Sequence changes in a nanobody against ribonuclease H from Actinomycetota

Target, ribonuclease H (possibly one domain of the full protein): MSVLCSDLCDAECVTTVVYTDGACSGNPGPGGWAWAVVDGGFASGGEAHSTNQRMEIMAAFEAVKSHSGPLEVVSDSTYVVHCFRDRWHDGWKRRGWKNSQRKPVANRDLWEPFIDLVLSRGDVTFRWVKGHAGDPMNDLVDRLAVEAATTQREASGSERPTNLGPADTFGTGESAQGIVDDSRAYPDDDQLSLF
Starting nanobody, 116 residues: QVQLVESGGGLVQPRGSLRLSCAASGFISSILMMSWYRQAPGKEREMVSTIILFSNRTNYSDSVKGRFTISRDNAKNTVYLHMNSLKPEDTAVYYCNALARSGSPWGQGTQVTVSS

A model of the two together, with the target as the first chain:
Amino acid sequence: MSVLCSDLCDAECVTTVVYTDGACSGNPGPGGWAWAVVDGGFASGGEAHSTNQRMEIMAAFEAVKSHSGPLEVVSDSTYVVHCFRDRWHDGWKRRGWKNSQRKPVANRDLWEPFIDLVLSRGDVTFRWVKGHAGDPMNDLVDRLAVEAATTQREASGSERPTNLGPADTFGTGESAQGIVDDSRAYPDDDQLSLF
Amino acid sequence: QVQLVESGGGLVQPRGSLRLSCAASGFISSILMMSWYRQAPGKEREMVSTIILFSNRTNYSDSVKGRFTISRDNAKNTVYLHMNSLKPEDTAVYYCNALARSGSPWGQGTQVTVSS
């Protein structure tokens, strides 16, 4: 049961925190996106031919589309987070969707509807996290995105999935359980081409 | 950063078998997924097989399904491609790719040639 925020105490206006991540094999290649809510559900899906940057946008976009109250989107993607932090979208719209080098903005087909949604909502914020910070929610969405990139199937649930396997992959000299480094730093595009 | 080195390619007769290896080094604890791709002369690079290291989930292109098997040996930080029932159309340079924290590095490739 939801009620209007103006009719409730501060607890009813608590911001939902959602983690997002994208993954892409080969880059370009099969991609996956995912989001997961702290103390809530998740969703993921695939795109047969994509890039990591596109999947990062898609993950955040799907998260915003799926939630209606105040929302904080947590991402390790500087591409997504800095667009809103540094207001790249203002320059893009002023220049008719050209970047500072007067070239068409990459991924406009995803960016434009996503930005329009965020701005129309007015209650969506973005926070960057370093993926190597040991955050279990980052690890969860990273694995969900990788699974979706491989399976190319949509998945969702009201609770965290429990079947994503052990945390460790390589690095112990044996097939062992261990800490998965869930930080992600994909190669940067030319920074001038982004804003 | 992660480095990948492929090996095991060579010349083989039709219906023969080969095992390719991809050894990973560097920041290998950051690798979540390993893949084999191939590129035949005049063709685009295509996915052959993928393995998710944390779940052992695998995937194969339709052209190799049932003939190729991807596997791993965590003790050696190595992924293998076991190729059986080889055909001339499998002739290509085979590349290993990793999805890792610092990017999606590629190996230098190993040539597989299936003679007619």

Ribonuclease H cuts the RNA strand of RNA-DNA hybrids. Residues are numbered sequentially along each chain shown, so the nanobody numbers do not follow a standard antibody scheme. The effects described here are all inferred from the confidence a structure prediction model places in each interface; the structures and the outcomes are computed, not measured.

The site on the target combines a helix, a strand edge and several loops. The helix presents N138, D142, R143, V146, E147 and T150, a mixture of charged, polar and greasy surface. Beside it lie C24 on a strand and S25 and G26 in the loop that follows. F170 stands out on another loop, next to D168 and T169, and acidic residues, among them D21, D76 and D181, are scattered around the edge. In the starting model, I28 and I31 in CDR1 and L53 in CDR2 lie against F170. L32 and M33 in CDR1 and I52 and F54 in CDR2 cover the helix around V146. R57 in CDR2 forms a salt bridge with E147, while S35 in CDR1 and N97 in CDR3 hydrogen-bond to S25 and to the backbone of G26. This starting nanobody is the first template, the design against which each variant is compared.

The first variant carries three mutations: S to N at position 55 in CDR2, and A to R at position 100 and S to N at position 104, both in CDR3. In the template, S55 hydrogen-bonds to the target's E147, A100 has no steady contact, and S104 only grazes C24 and N27. As far as binding the target goes, the trio is predicted to be beneficial, and the variant becomes the template. N55 keeps the bond to E147, R100 comes just within reach of D181, and N104 hydrogen-bonds to the backbone of C24 while resting against N27. The longer polar side chain at position 104 may account for part of the gain, but the three mutations are not separated.

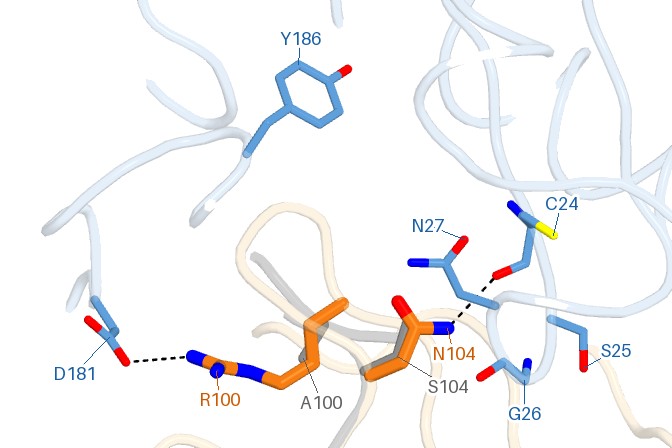
Close-up of S to N at position 104 and A to R at position 100, with the old side chains gray, the new ones orange, and target residues including C24, N27 and D181 blue. Here and below, any dashes link polar atoms that lie close in one sampled model; only those that persist from model to model count as bonds in the text.

The next variant combines N to Y at position 55 with R to A at position 57, both in CDR2. N55 bonds to E147, and R57 packs on E147 and T151 and forms a salt bridge with E147, although it also sits near the like-charged R153. The complex formed by the target and this binder is predicted to be much looser than with the template, which is kept. The nanobody is modelled in a different pose, where Y55 reaches S68 and R121 and A57 only brushes S120. Removing the positive charge opposite E147 is a plausible contributor, but the pair does not show which mutation matters more.

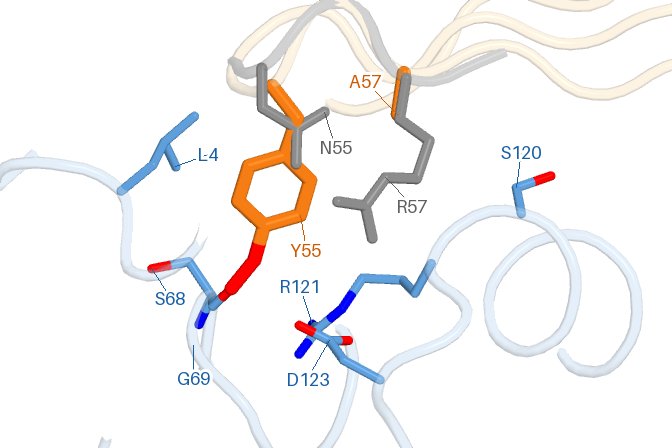
Close-up of N to Y at position 55 and R to A at position 57, with the old binder laid onto the new pose and target residues including S68, S120 and R121 drawn.

A single mutation follows in CDR1, I to T at position 28. I28 packs on the target's F170. The variant is predicted to show binding on par with the template, which does not change. T28 still rests on F170, so the smaller, more polar side chain appears to be enough to maintain this contact.

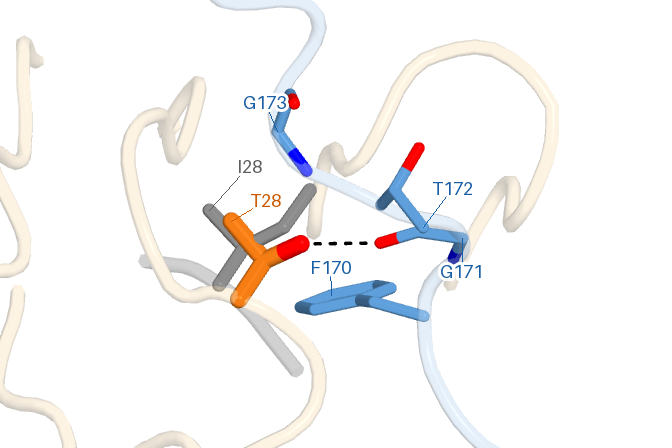
Close-up of I to T at position 28, with target residues F170, G171, T172 and G173 drawn.

Another variant pairs M to A at position 33 in CDR1 with S to R at position 102 in CDR3. M33 packs on V146, and S102 has no steady contact with the target. The predicted consequence of the pair is strengthened binding, and the variant becomes the template. A33 hardly reaches V146, while R102 forms a salt bridge with D182. Nearby, T50 now packs on T150 and L99 on V146, whereas I52 loses V146 and R57 loses T151. The new pairing of opposite charges at R102 is a likely benefit, though the share due to A33 remains unknown.

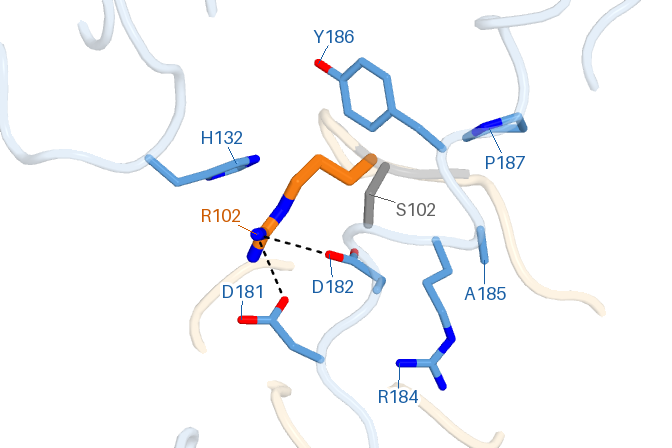
Close-up of S to R at position 102, with target residues including D181, D182 and Y186 drawn.

Two CDR1 mutations come next, S to Y at position 29 and L to I at position 32. S29 lightly touches T169 and F170, and L32 packs on D142 and V146. The pair is predicted to make binding much weaker, so the template stays. The model settles on no dependable arrangement for the variant, and its new contacts cannot be read. Y29 is far bulkier than the serine it replaces and may not fit there, but the effect of I32 is not isolated.

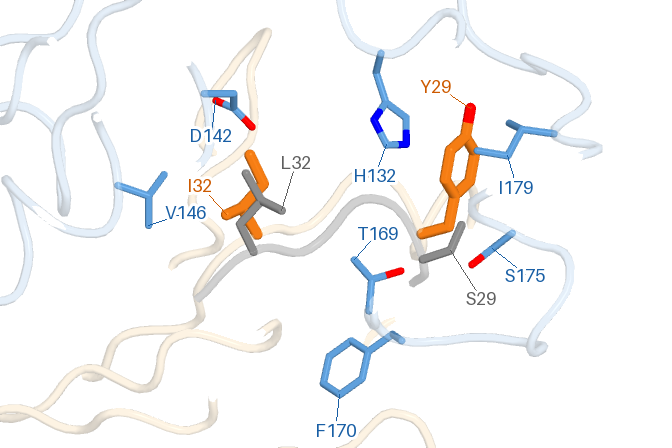
Close-up of S to Y at position 29 and L to I at position 32, with target residues including D142, V146, T169 and F170 drawn.

In CDR3, one variant has N to Y at position 97 and R to Y at position 100. N97 hydrogen-bonds to the backbone of G26, while R100 has no steady contact. As far as binding the target goes, this combination is predicted to be strongly detrimental, and the template is retained. Y97 bonds to the backbones of C24 and G26 and packs on S25 and G26, so its own contacts increase. Elsewhere, S35 loses its bond to S25, N74 its bond to D168, and L99 its packing on S25. The larger ring at position 97 may disturb these neighbors, with Y100 an unresolved second factor.

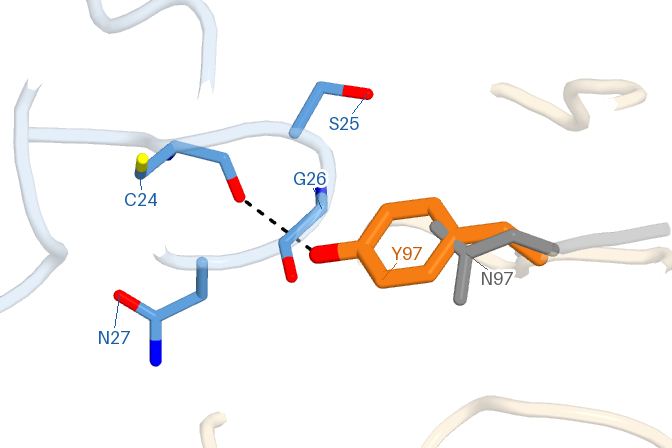
Close-up of N to Y at position 97, with target residues C24, S25, G26 and N27 drawn.

The following variant joins I to S at position 28 in CDR1 with F to D at position 54 in CDR2. I28 packs on F170 and G171, and F54 packs on R143, V146 and L164. The complex with this binder is predicted to be far looser than with the template, which remains in place. No reliable pose emerges from the model. A charged aspartate is poorly suited to the greasy surface of V146 and L164, which probably hurts, although S28 changes at the same time.

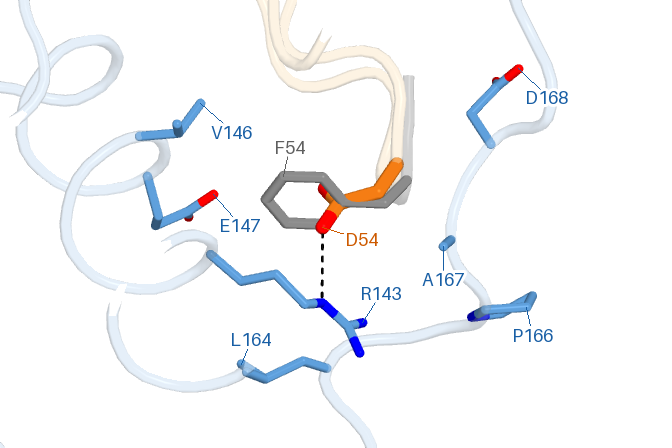
Close-up of F to D at position 54, with target residues including R143, V146 and L164 drawn.

Three mutations are then combined: N to F at position 55 and R to S at position 57 in CDR2, and R to A at position 100 in CDR3. N55 bonds to E147, R57 forms its salt bridge with the same residue, and R100 has no steady contact. The variant is predicted to show much weaker binding than the template, which is unchanged. The modelled pose is too uncertain to yield contacts. Neither F55 nor S57 can replace the lost charge pairing with E147, but the three effects cannot be told apart.

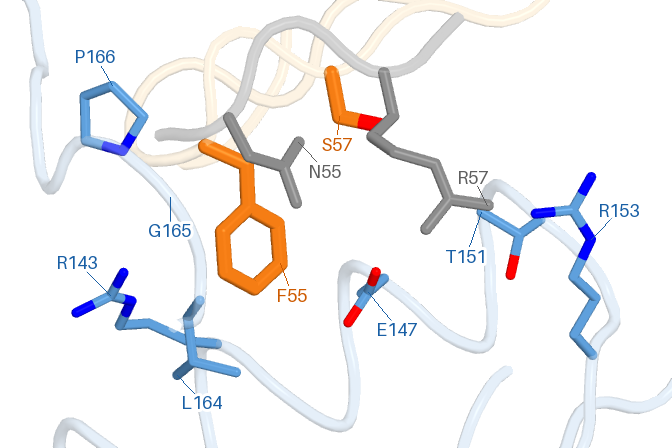
Close-up of N to F at position 55 and R to S at position 57, with target residues including E147, T151 and R153 drawn.

N to Y at position 55 is now tested alone, with R57 intact. N55 again starts from its hydrogen bond to E147. The predicted consequence of this mutation is severely weakened binding, and the template is kept. The model offers no firm pose. Because serine and asparagine are both accommodated at position 55, the bulk of the tyrosine is the likely problem, and this single change may be enough to explain the earlier loss seen with A57.

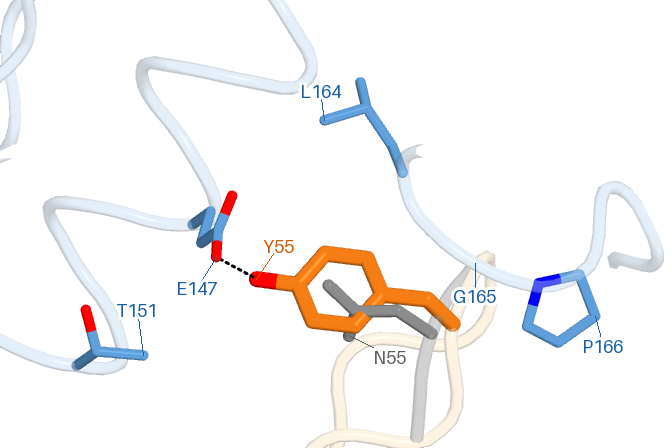
Close-up of N to Y at position 55, with target residues including E147, T151 and L164 drawn.

A further variant carries I to M at position 52 and F to M at position 54 in CDR2, with R to K at position 100 in CDR3. I52 packs on E147 and T150, F54 covers R143, V146 and L164, and R100 has no steady contact. The set is predicted to make binding much weaker, and the template stands. The pose is again unreliable. Methionine is greasy but lacks the aromatic ring of F54, a possible reason for the loss, yet the contacts cannot confirm it.

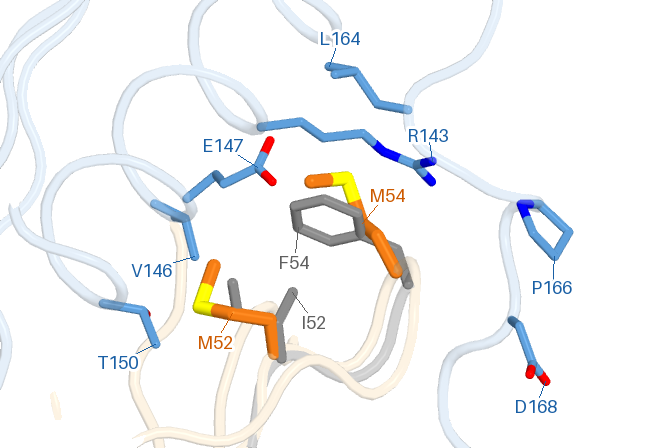
Close-up of F to M at position 54 and I to M at position 52, with the variant laid onto the earlier design's pose and target residues including V146, E147 and L164 drawn.

CDR3 next receives L to F at position 99, G to D at position 103 and N to S at position 104. L99 packs on C24, S25 and V146, G103 has no steady contact, and N104 bonds to the backbone of C24. As far as binding the target goes, the trio is predicted to be highly detrimental, leaving the template as it is. F99 spreads over A23, C24, S25, V146 and A149, S104 bonds to the backbone of G26 instead, and R101 gains a salt bridge with D21. However, S35 and N97 lose their hydrogen bonds to S25 and G26, and W106 loses its packing on G26. The larger F99 may push these neighbors away, though the other two mutations could also contribute.

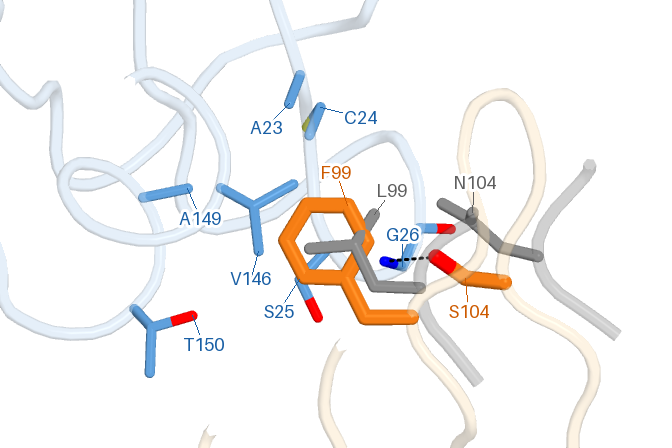
Close-up of L to F at position 99 and N to S at position 104, with target residues including C24, S25, G26 and V146 drawn.

Another triple variant has F to I at position 54 in CDR2, with R to L at position 102 and N to Y at position 104 in CDR3. F54 packs on R143, V146 and L164, R102 forms a salt bridge with D182, and N104 bonds to the backbone of C24. The complex with this binder is predicted to be far looser than with the template, which is not replaced. No trustworthy pose is available. L102 cannot pair with the charge of D182, which may be one part of the loss among three changes.

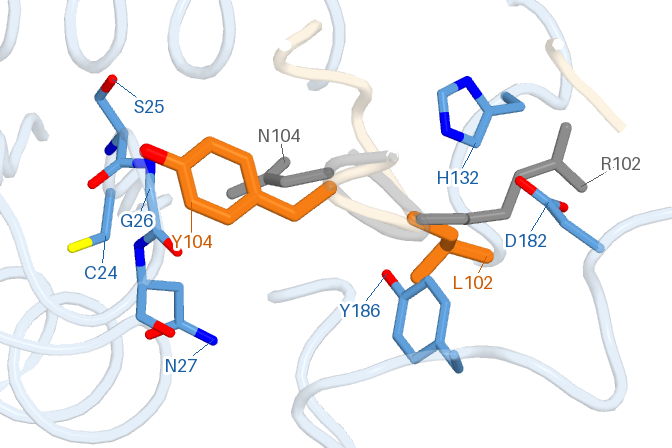
Close-up of N to Y at position 104 and R to L at position 102, with the variant laid onto the earlier design's pose and target residues including C24, N27 and D182 drawn.

The next set is I to L at position 52 and L to M at position 53 in CDR2, plus R to K at position 101 in CDR3. I52 packs on E147 and T150, and L53 on T169 and F170. R101 packs on H132 and D142, bonds to N138, and forms salt bridges with D139 and D142. The variant is predicted to show much weaker binding than the template, which is retained. L52 keeps its contacts, M53 loses T169, and K101 turns to D21, E56 and D76. S35 and N74 also lose their bonds to S25 and D168. Lysine preserves the positive charge but not the contacts with the helix, a possible cause that this combination cannot isolate.

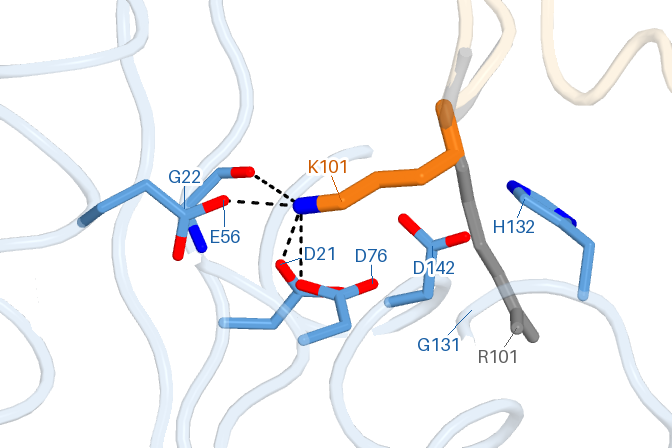
Close-up of R to K at position 101, with target residues including D21, E56, D76 and D142 drawn.

Two CDR1 positions change together in G to Y at position 26 and I to H at position 28. G26 of the nanobody only skims E174, and I28 packs on F170 and G171. The predicted consequence is preserved binding, with no reason to change the template. Y26 merely skims Q177, and H28 has no steady contact. R72 and N74, both in the framework, lose their hydrogen bonds to D168. These contacts at the edge of the site therefore seem to contribute little by themselves.

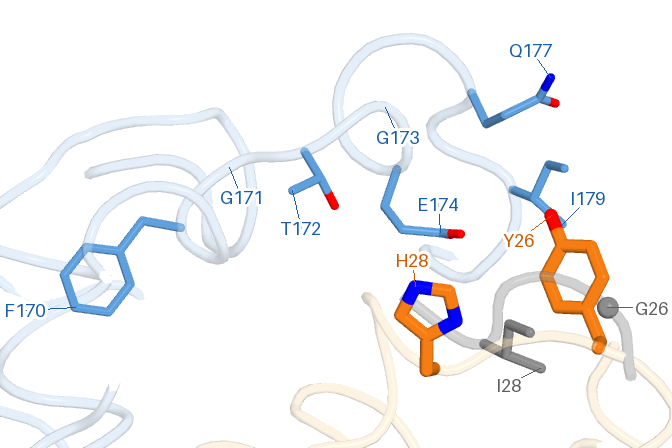
Close-up of I to H at position 28 and G to Y at position 26, with target residues including F170, E174 and Q177 drawn.

M to F at position 34, in CDR1, is tested alone. M34 packs on F170. The mutation is predicted to make binding weaker, and the template is kept. F34 still packs on F170, but I31 no longer does, and N74 loses its bond to D168. The latter loss also accompanies the unchanged outcome with Y26 and H28, so it is a weak explanation; the bulkier ring disturbing I31 is more plausible.

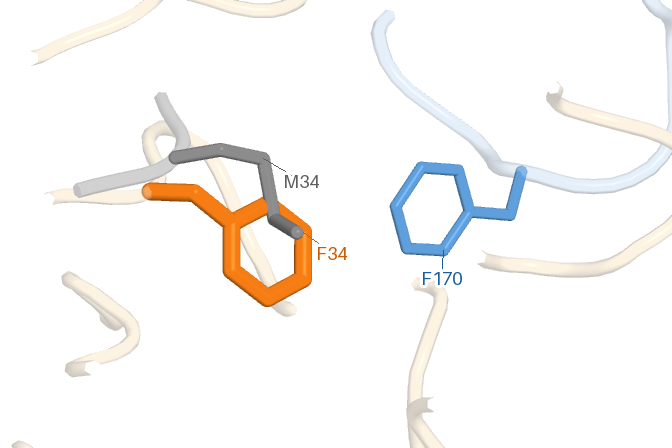
Close-up of M to F at position 34, with target residue F170 drawn.

Position 32 in CDR1 changes again, this time alone, from L to F. L32 packs on D142 and V146. As far as binding the target goes, this mutation is predicted to be strongly detrimental, and the template remains. F32 keeps both contacts and adds H132, while N74 loses D168. The contacts do not explain so large a drop.

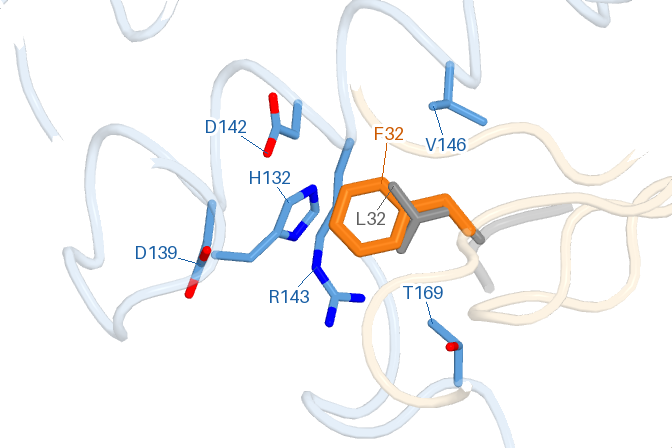
Close-up of L to F at position 32, with target residues including H132, D142 and V146 drawn.

I to T at position 28 is now tested on the current template, which carries A33 and R102. I28 packs on F170 and G171. The complex with this binder is predicted to be tighter than with the template, and the variant takes its place. T28 keeps F170 but gives up G171. The backbone of I31 gains a hydrogen bond to T169, and R72 bonds to the backbone of T169 instead of D168, while A24 and M34 lose their packing on F170. The smaller side chain may let the neighboring residues settle differently. The same mutation is predicted to be neutral in the earlier template, so its effect appears to depend on context.

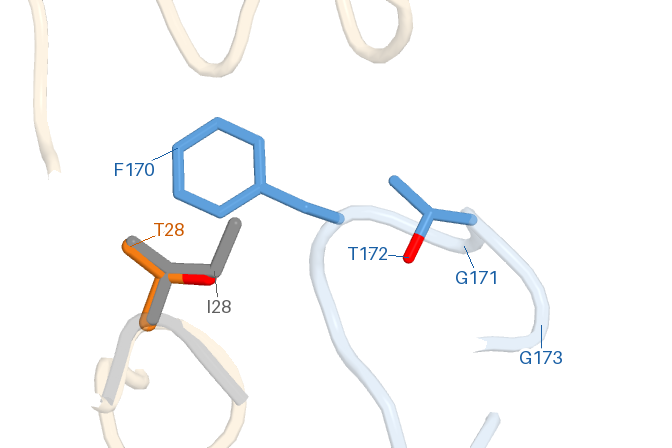
Close-up of I to T at position 28, with target residues F170, G171, T172 and G173 drawn.

This variant is the overall best, with predicted binding far stronger than that of the starting nanobody. It differs from the start by T28, A33, N55, R100, R102 and N104.

Final nanobody: QVQLVESGGGLVQPRGSLRLSCAASGFTSSILAMSWYRQAPGKEREMVSTIILFNNRTNYSDSVKGRFTISRDNAKNTVYLHMNSLKPEDTAVYYCNALRRRGNPWGQGTQVTVSS

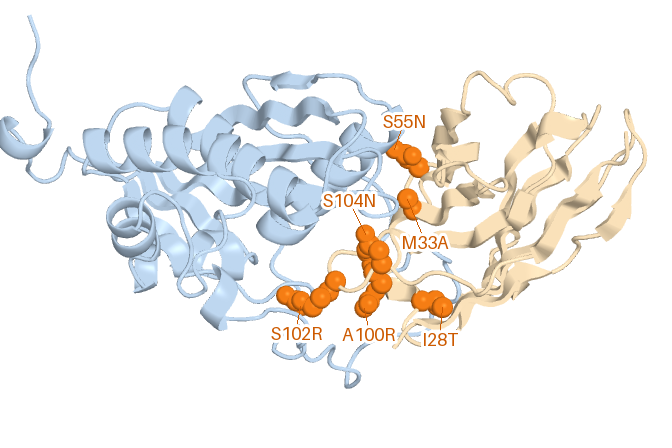
The whole final complex, with the target pale blue, the binder pale orange, and the side chains that differ from the start shown as orange spheres.

Confidence in the final interface is only moderate, and whether the design binds in reality is unknown. In this model R100 pairs with D181, R101 with D21, D76 and D142, and R102 rests on S183 and Y186 rather than pairing with D182. N55 no longer shows a clear contact, leaving R57 to hold E147.

The predictions favor a binder that covers the V146 helix with fitted greasy side chains. Leucine at position 32 is the best supported, since phenylalanine alone is predicted to be costly there. Phenylalanine at position 54 also looks valuable: aspartate, methionine and isoleucine all accompany large predicted losses, though never alone. Leucine at position 99 and isoleucine at position 52 suit the same surface, with less certain evidence. Around F170, I31 and L53 provide greasy contact, position 28 accepts a small polar threonine, and position 34 favors methionine over phenylalanine.

Position 55 calls for a small polar residue and should not be given a tyrosine; phenylalanine also looks unpromising, though it is tested only in company. Arginine at position 57 suits E147, but its replacements always coincide with an aromatic residue at position 55, so its importance rests mainly on its contacts. In CDR3, asparagine at positions 97 and 104 suits the backbone around C24 and G26, and arginines at positions 100, 101 and 102 suit the acidic rim. Lysine at position 101 is a doubtful substitute, again judged only in combination. Above all, the predictions advise against adding bulk where the fit is already close: a larger side chain can gain contacts of its own while the interface as a whole is predicted to suffer.